Client: Which surface of the target does the binder cover? The target is a GIY-YIG catalytic domain-containing protein from Eubacteriales, and the binder is a 66-residue minibinder.

Target sequence: MKDKKSKKALRAQYEERTITGGVYVIRNTQSGQILLESTTDLTGSRNRFDFARKTGAGVNLKLQRDWSHLGGDQFEFEVLETLDKSETQTGEAFAEDLEVLEEFWQEKLKDAYFY

Starting binder: RRRRREEAEEMIRLLEKAMERSGNKEWLRRLARRLIEFLREFAGGEDDEEVEEMIEEVERLIRRIQ

A model of the two together, with the target as the first chain:
């Protein structure tokens, strides 16, 4: 019993220590238009999107016009790929890897309708 | 078809750029494997000499990731 609680607590602590970035899109489901971005903090970016959906506050500048017209419920957040930061990697090197990953996805999706 | 070929060539250049800048070998191998998967899907299982050359180039790059 104590081992179960200890294992769950350790697993949660480990997961919180892992820095996960990634590449995601925010999709306007009415138009099919997408905003493609990378982030060093994927949880933070998703939380910001969720907050904007619920409240209308903090909407990305590129999306604001359509957001005010359509409402946040017409937008979706989709993670394309994640990347965990290595413990031996600097934050700057991590950001550079995400820049390359974003460029890769930009090329893969170059036929998409972008904001 | 030409557009997809150009996409693949640019993705190979991006892999080379990543190899010059990143020390994260696991991530580089993942990126390279995705590129090979894309190339095989692009060929659709057919024998395409240009696609095979691109796959060989990616495989040479993977050996350098060591």
């Amino acid at each position: 019993m104590k081992d179960k609680k200890s294992k769950k607590a350790l697993r949660a602590q480990y997961e919180e220590r892992t820095i996960t970035g990634g590449v995601y899109v925010i999709r306007n489901t009415q138009s099919g238009q997408i905003l493609l971005e990378s982030t060093t903090d994927l949880t933070g970016s998703r939380n910001r999107f969720d907050f904007a959906r619920k409240t209308g506050a903090g909407v990305n500048l590129k999306l604001q016009r359509d957001w005010s017209h359509l409402g946040g419920d017409q937008f979706e957040f989709e993670v394309l790929e994640t990347l965990d930061k290595s413990e031996t990697q600097t934050g700057e090197a991590f950001a550079e890897d995400l820049e390359v990953l974003e460029e890769f996805w930009q090329e893969k999706l170059k036929d998409a309708y972008f904001y | 078809r030409r557009r997809r070929r150009e996409e693949a060539e640019e993705m190979i250049r991006l892999l080379e750029k990543a190899m010059e800048r990143s020390g994260n070998k696991e991530w580089l191998r993942r990126l390279a494997r995705r590129l090979i998967e894309f190339l095989r899907e692009f060929a659709g299982g057919e024998d395409d000499e240009e696609v095979e050359e691109m796959i060989e180039e990616v495989e040479r790059l993977i050996r350098r990731i060591q």

Consultant: It covers a largely acidic helix, along with the target's strand residues Glu81 and Leu83 and loop residues Lys110 and Asp111. Val100, Leu101 and Phe104 form a hydrophobic patch on that helix, facing the binder's first two helices. All structures and mutation effects here are computed predictions, not measurements.

Client: Does tyrosine in place of the binder's Asn24, with phenylalanine in place of Arg30, do anything to binding?

Consultant: Yes, it is predicted to weaken it. Asn24, in the loop between those helices, grazes the target's Leu83, Asp84, Gln89 and Asp97. Arg30, in the second helix, forms a salt bridge with the target's Glu81 and a hydrogen bond to its Thr82 backbone. The variant cannot be placed reliably. Phenylalanine cannot supply those polar bonds, but either mutation could be responsible.

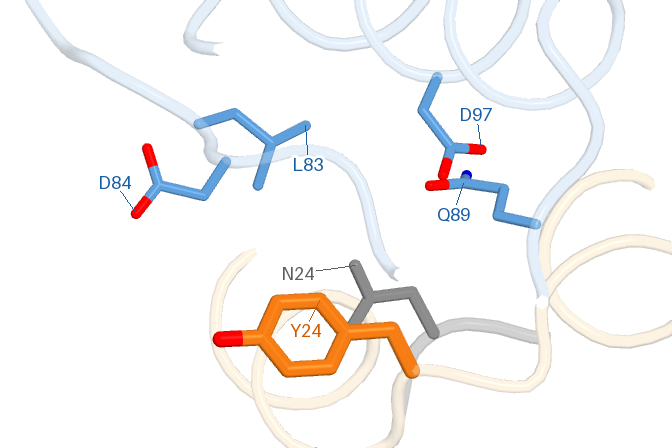
Tyrosine in place of Asn24 near the target's Leu83, Asp84, Gln89 and Asp97, with the old side chain gray, the new orange and target residues blue. Each close-up shows one of several predicted models, with close polar atoms joined by dashes; the discussion ignores those that don't recur across predictions.

Client: What is the expected outcome of aspartate in place of Asn24?

Consultant: Binding is likely impaired relative to the incumbent, still the starting design. Again the pose is uncertain. Aspartate is about the size of asparagine, so its negative charge near the target's Asp84 and Asp97 is the probable difficulty.

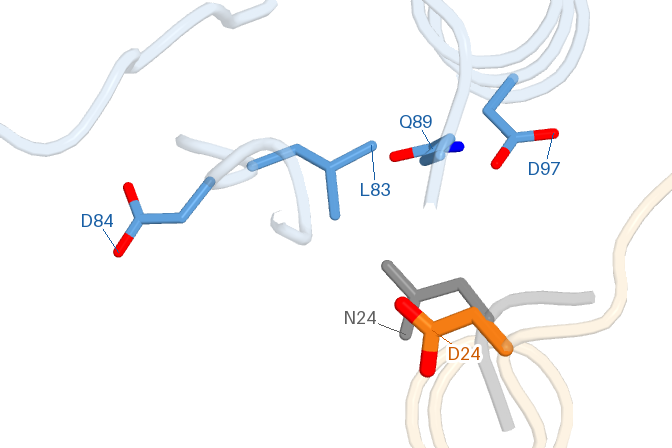
Aspartate in place of Asn24, with the target's Leu83, Asp84, Gln89 and Asp97.

Client: How would you categorise phenylalanine in place of Leu31?

Consultant: Affinity-neutral, by prediction. Leu31, in the second helix, rests against the target's Phe104, and the ring reaches Val100 as well. Polar contacts appear elsewhere, including a salt bridge from binder Arg21 to target Glu96. There seems to be room for a ring, but the extra contacts bring no clear benefit, and leucine stays.

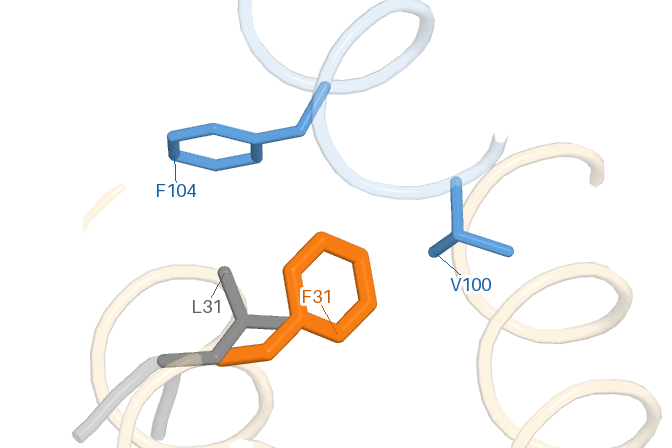
Phenylalanine in place of Leu31, with the target's Val100 and Phe104.

Client: Do lysine in place of Glu10 and isoleucine in place of Leu14 change binding?

Consultant: Yes, they are predicted to strengthen it, and both enter the incumbent. In the first helix, Glu10 lies against the target's like-charged Glu107. Lysine keeps that contact without the repulsion, though it is near the target's Lys110. Ile14 touches the target's Glu103 and Phe104 just as leucine does. Charge relief is a plausible explanation, but neither mutation is tested alone.

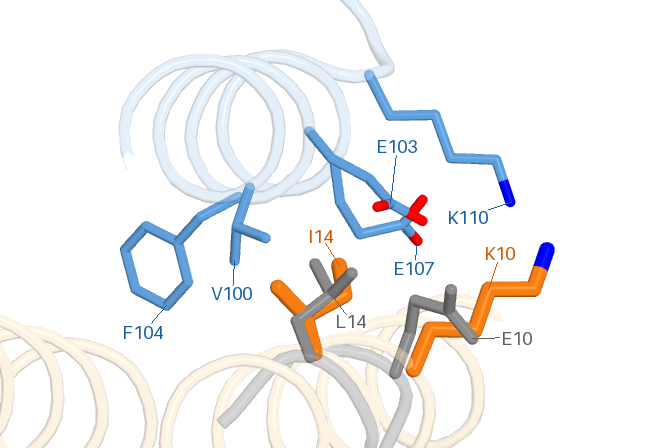
Lysine in place of Glu10 and isoleucine in place of Leu14, with the target's Val100, Glu103, Phe104, Glu107 and Lys110.

Client: What should I expect from phenylalanine in place of Leu35?

Consultant: Probably poorer binding than the incumbent's. Leu35, in the second helix, leans on the target's Phe104, and the variant has no dependable pose. The larger, rigid side chain may not fit this spot.

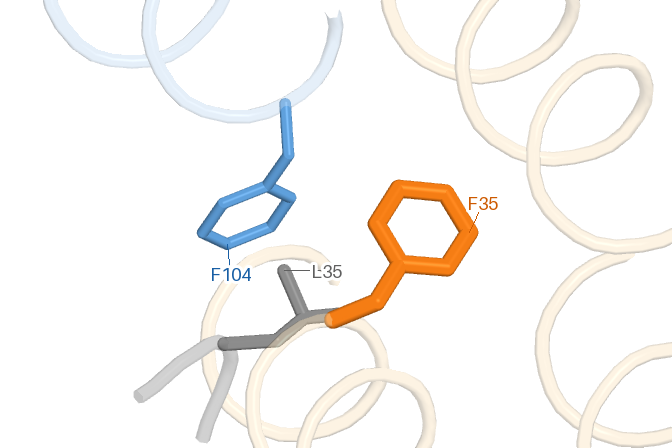
Phenylalanine in place of Leu35, with the target's Phe104.

Client: Which category fits methionine in place of Trp27?

Consultant: Predicted affinity-enhancing, so it is carried forward. Both side chains, early in the second helix, touch the target's Leu83, Asp97, Val100 and Leu101. With methionine, binder Ala18 reaches Val100, Leu31 reaches Leu101 and Asn24 hydrogen-bonds to Asp97, although Lys17 loses its salt bridge to Glu103. A slimmer, flexible hydrophobic residue may let its neighbours settle closer.

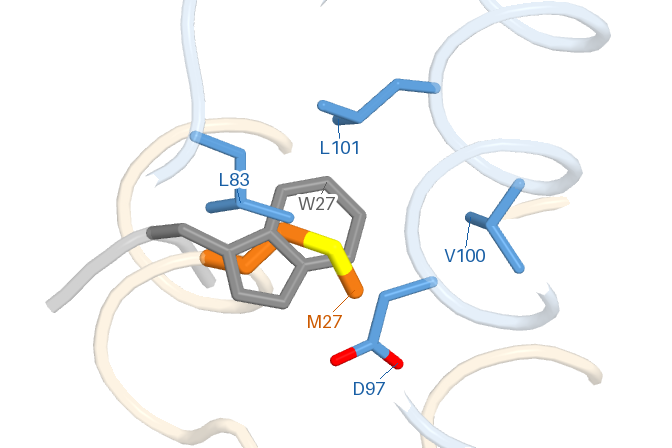
Methionine in place of Trp27, with the target's Leu83, Asp97, Val100 and Leu101.

Client: Does asparagine in place of Lys10, with phenylalanine in place of Arg34, affect binding?

Consultant: Not really, the prediction is neutral, and neither is kept. Asn10 hydrogen-bonds to the target's Glu107 and removes the like-charge pairing with Lys110. In the second helix, Phe34 gives up arginine's salt bridge to Glu81, keeps contact with Phe104 and adds Lys108. A gain and a loss could be cancelling.

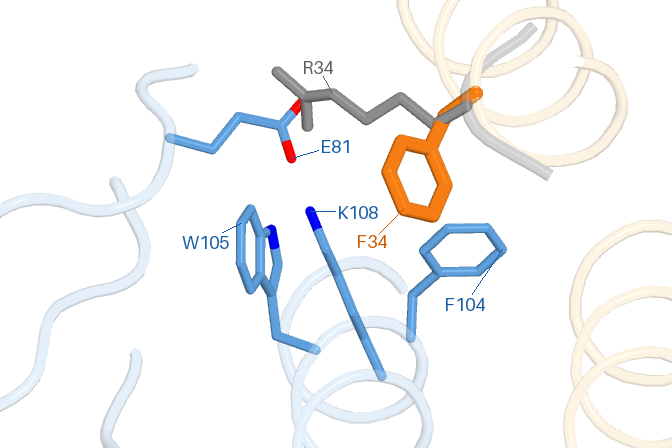
Phenylalanine in place of Arg34, with the target's Glu81, Phe104, Trp105 and Lys108.

Client: What is the outlook for lysine in place of Met27 and histidine in place of Leu31?

Consultant: Binding is likely much impaired relative to the incumbent. The original residues both touch the target's Leu101, with Met27 also on Leu83 and Val100, and Leu31 on Phe104. The variant has no trustworthy pose. Burying lysine's charge there could be costly, but this pair cannot separate the two effects.

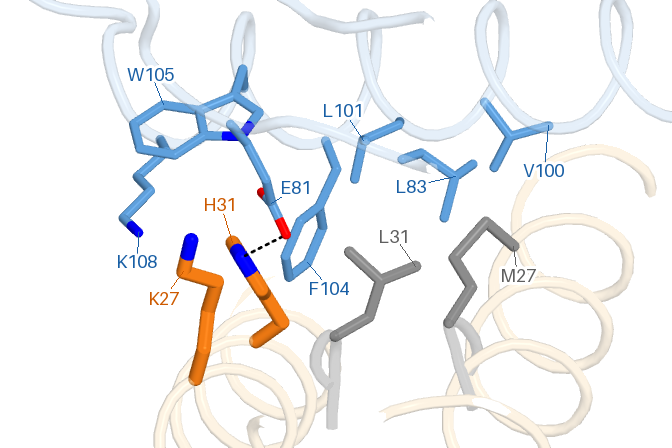
Lysine in place of Met27 and histidine in place of Leu31, with the target's Glu81, Leu83, Val100, Leu101, Phe104, Trp105 and Lys108.

Client: How do you class tyrosine in place of Ala18?

Consultant: As strongly affinity-reducing in the predictions. Ala18, in the first helix, sits against the target's Val100. Tyrosine keeps that contact and adds a hydrogen bond to Glu103, while binder Arg34 loses touch with Phe104. I infer that the bulk disturbs a close fit, at a cost the new bond cannot repay.

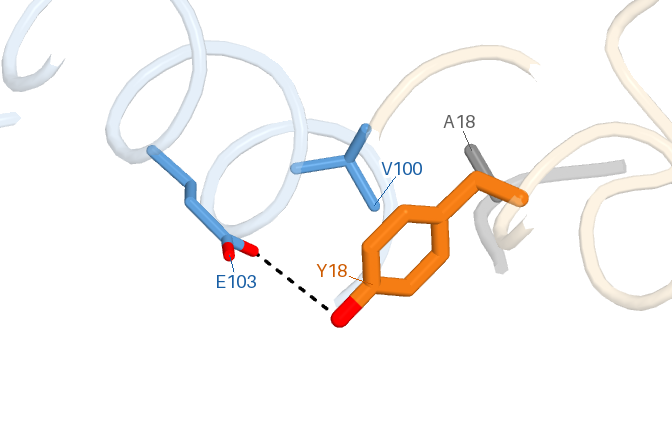
Tyrosine in place of Ala18, with the target's Val100 and Glu103.

Client: Does lysine in place of Arg21, with tyrosine in place of Asn24, alter binding?

Consultant: Yes, it is expected to weaken it greatly. Arg21, at the end of the first helix, only brushes the target's Val100, while Asn24 now hydrogen-bonds to Asp97. No reliable pose emerges. Every variant replacing Asn24 has fared worse, which suggests that its small, neutral amide suits the loop, though Lys21 may share the blame.

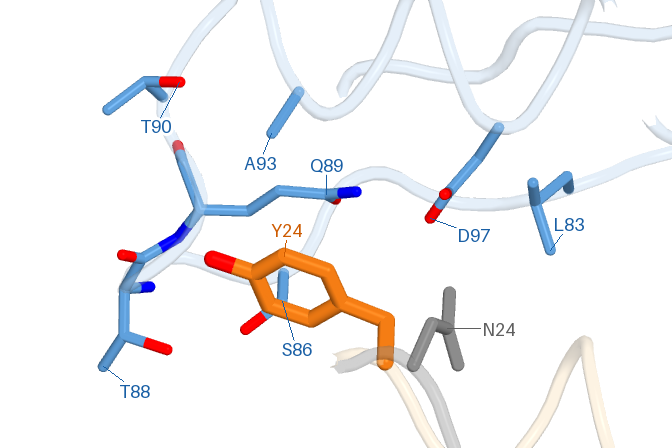
Tyrosine in place of Asn24, with the target's Leu83, Ser86, Thr88, Gln89, Thr90, Ala93 and Asp97.

Client: How is leucine in place of Glu7 expected to compare with the incumbent?

Consultant: Binding is likely comparable, so glutamate stays. In the first helix, Glu7 touches the target's Lys110 and lies near the like-charged Asp111. Leucine removes that repulsion and touches Glu107 too, while binder Arg34 reaches Trp105. This charged edge may offer a hydrophobic residue little reward.

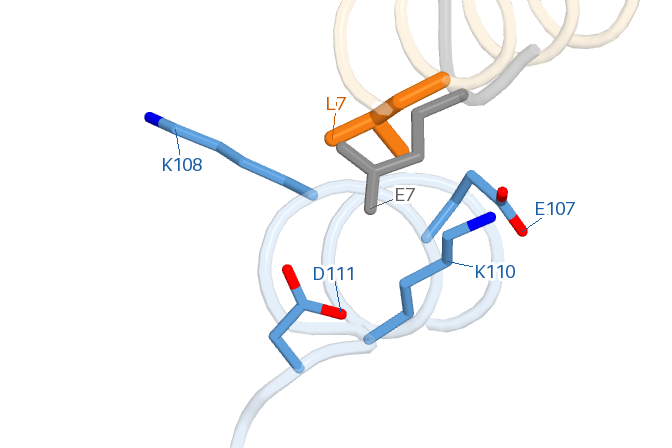
Leucine in place of Glu7, with the target's Glu107, Lys108, Lys110 and Asp111.

Client: Where do you put tyrosine in place of Arg30 together with phenylalanine in place of Leu35?

Consultant: Among the predicted affinity-reducing variants, by a wide margin. Tyr30 hydrogen-bonds to the target's Glu81, but the salt bridge and the bond to Thr82 disappear. Phe35 only skims Phe104. Despite some new contacts elsewhere, binder Ile14 leaves Phe104, Leu31 leaves Leu101 and Arg3 loses its salt bridge to Asp111. Phe35 is already unfavorable alone, so the share due to Tyr30 is unclear.

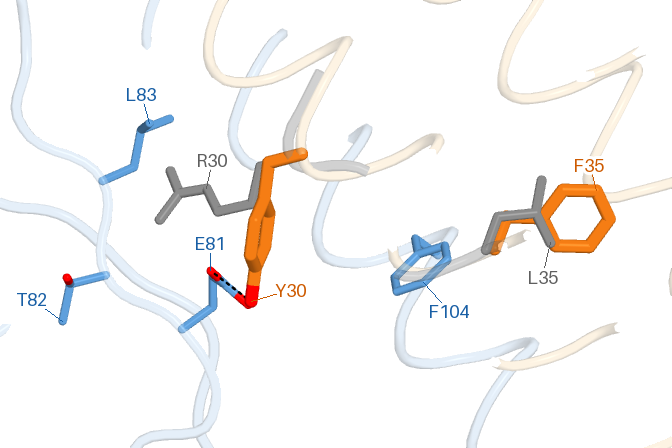
Tyrosine in place of Arg30 and phenylalanine in place of Leu35, with the target's Glu81, Thr82, Leu83 and Phe104.

Client: Does serine in place of Arg4 make any difference to binding?

Consultant: Not really, it is modelled as neutral and is not adopted. Neither residue, near the start of the first helix, makes lasting contact with the target, which probably explains the indifference.

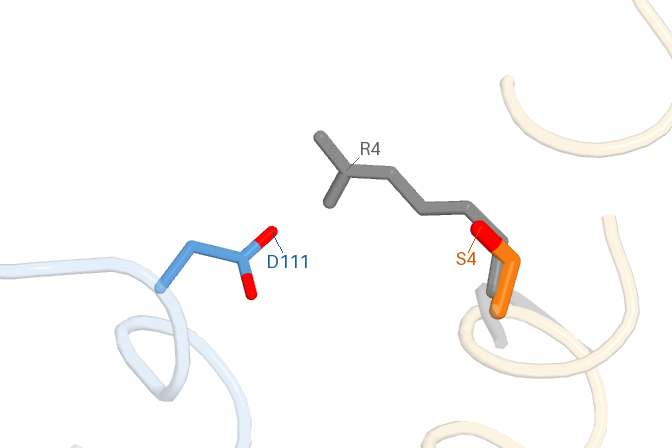
Serine in place of Arg4, with the target's Asp111.

Client: What outcome is expected for isoleucine in place of Arg34?

Consultant: Likely weaker binding than the incumbent's. Isoleucine touches the target's Phe104 and Trp105 but forfeits the Glu81 salt bridge. Binder Ala18 also loses Val100 and Met27 loses Leu101, although Phe38 gains Lys108. The earlier Phe34 variant loses the same bridge with no net penalty, so isoleucine's branched shape may matter too, unless Asn10 compensates there.

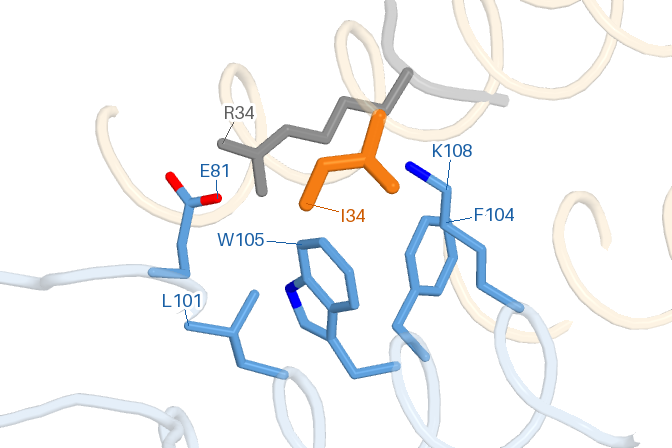
Isoleucine in place of Arg34, with the target's Glu81, Leu101, Phe104, Trp105 and Lys108.

Client: How would you classify serine in place of Met27?

Consultant: Sharply affinity-reducing, as computed. Methionine spans the target's Leu83, Asp97, Val100 and Leu101, whereas the serine variant cannot be positioned with confidence. Serine is presumably too short and polar to cover that patch. Taken with tryptophan and lysine, this points to a medium-sized hydrophobic residue.

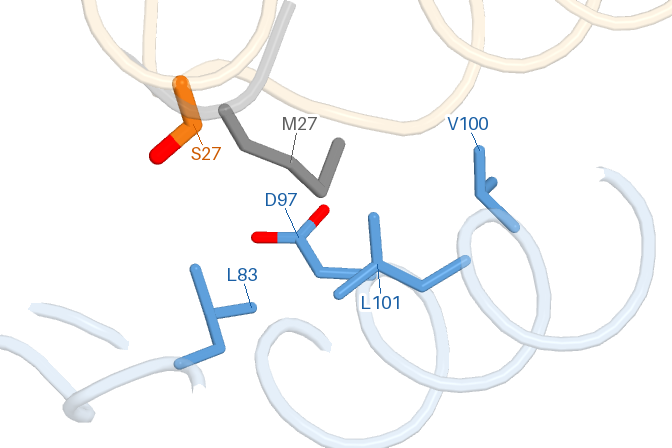
Serine in place of Met27, laid onto the earlier design's pose, with the target's Leu83, Asp97, Val100 and Leu101.

Client: Does glutamine in place of Met11 do anything to binding?

Consultant: Yes, it is predicted to strengthen it, and this becomes the incumbent. Met11, in the first helix, lies against the target's Phe104, Glu107 and Lys108, while glutamine only lightly meets Phe104 and Glu107. Meanwhile binder Arg21 gains salt bridges to Glu96, Glu99 and Glu103. The benefit may be indirect, with a small shift of the helix bringing arginine to those acids.

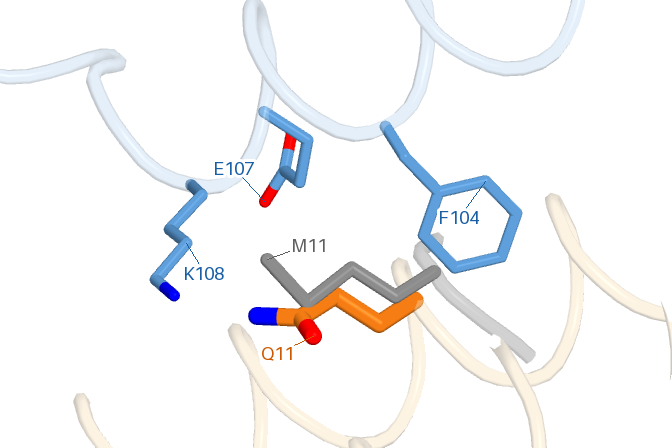
Glutamine in place of Met11, with the target's Phe104, Glu107 and Lys108.

Client: What is the forecast for isoleucine in place of Leu15?

Consultant: Binding is likely impaired relative to the incumbent. Both residues make only glancing contact with the target's Phe104, so the contacts do not explain it. Isoleucine's branching near the backbone may suit the first helix less well here.

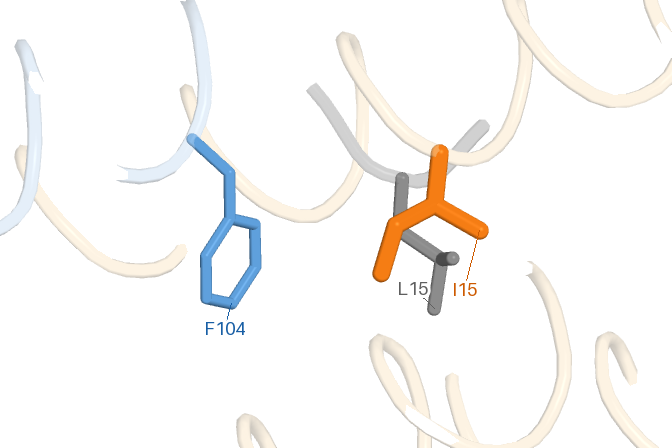
Isoleucine in place of Leu15, with the target's Phe104.

Client: And which category fits histidine in place of Leu31, on its own?

Consultant: Affinity-enhancing, according to the prediction, and it is kept. Histidine preserves leucine's contacts with the target's Leu101 and Phe104 and adds a hydrogen bond to Glu81. Binder Lys10 gains a salt bridge to Glu107, though the Ala18 contact with Val100, the Asn24 bond to Asp97 and the Arg30 bond to Thr82 are lost. A polar ring seems to suit this border between hydrophobic and acidic surface, offering a bond that phenylalanine cannot. That implicates Lys27 in the earlier pair, although the background has since changed.

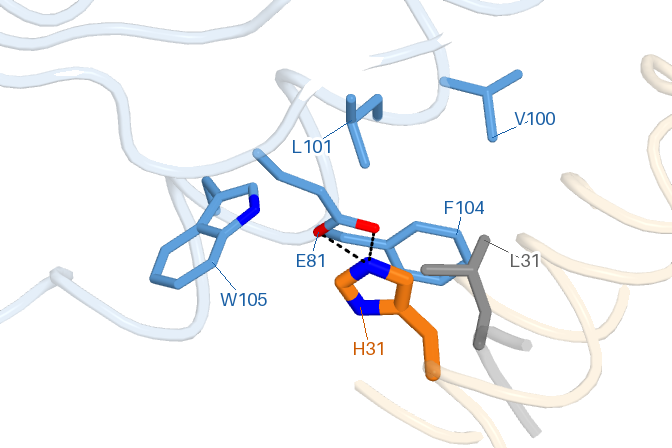
Histidine in place of Leu31, with the target's Glu81, Val100, Leu101, Phe104 and Trp105.

Client: Which design is best overall?

Consultant: That one, carrying Lys10, Gln11, Ile14, Met27 and His31. Its predicted binding is far better than the starting design's, and its interface is modelled with confidence.

Final binder: RRRRREEAEKQIRILEKAMERSGNKEMLRRHARRLIEFLREFAGGEDDEEVEEMIEEVERLIRRIQ

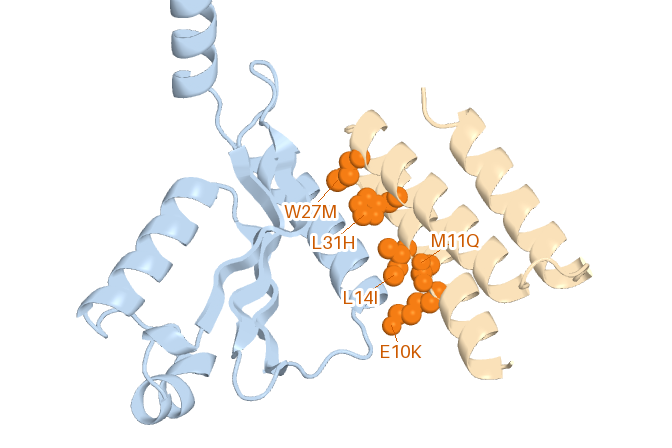
The whole final complex, with the target pale blue, the binder pale orange and the side chains that differ from the start as orange spheres.

Client: So what does this target want from a binder?

Consultant: The predictions favor a closely fitted hydrophobic centre with a polar rim. Binder Met27 covers the target's Leu83, Val100 and Leu101, while Ile14, Leu15, Ala18 and Leu28 gather around Phe104. Position 27 does best with a flexible hydrophobic chain, 18 with a small one, 15 and 35 with leucine, and 31 with a ring that can also hydrogen-bond to Glu81.

At the rim, the favored design meets target acids with positive charges: Arg30 and Arg34 at Glu81, Arg21 at Glu96, Glu99 and Glu103, Lys10 at Glu107, and Arg3 at Asp111. Binder Ser22 hydrogen-bonds to Asp97, and neutral amides suit positions 11 and 24.

The predictions argue against large rings at 18 and 35, serine and probably lysine at 27, aspartate and probably tyrosine at 24, and isoleucine at 15 or 34. An added contact is not enough if it unsettles the surrounding fit.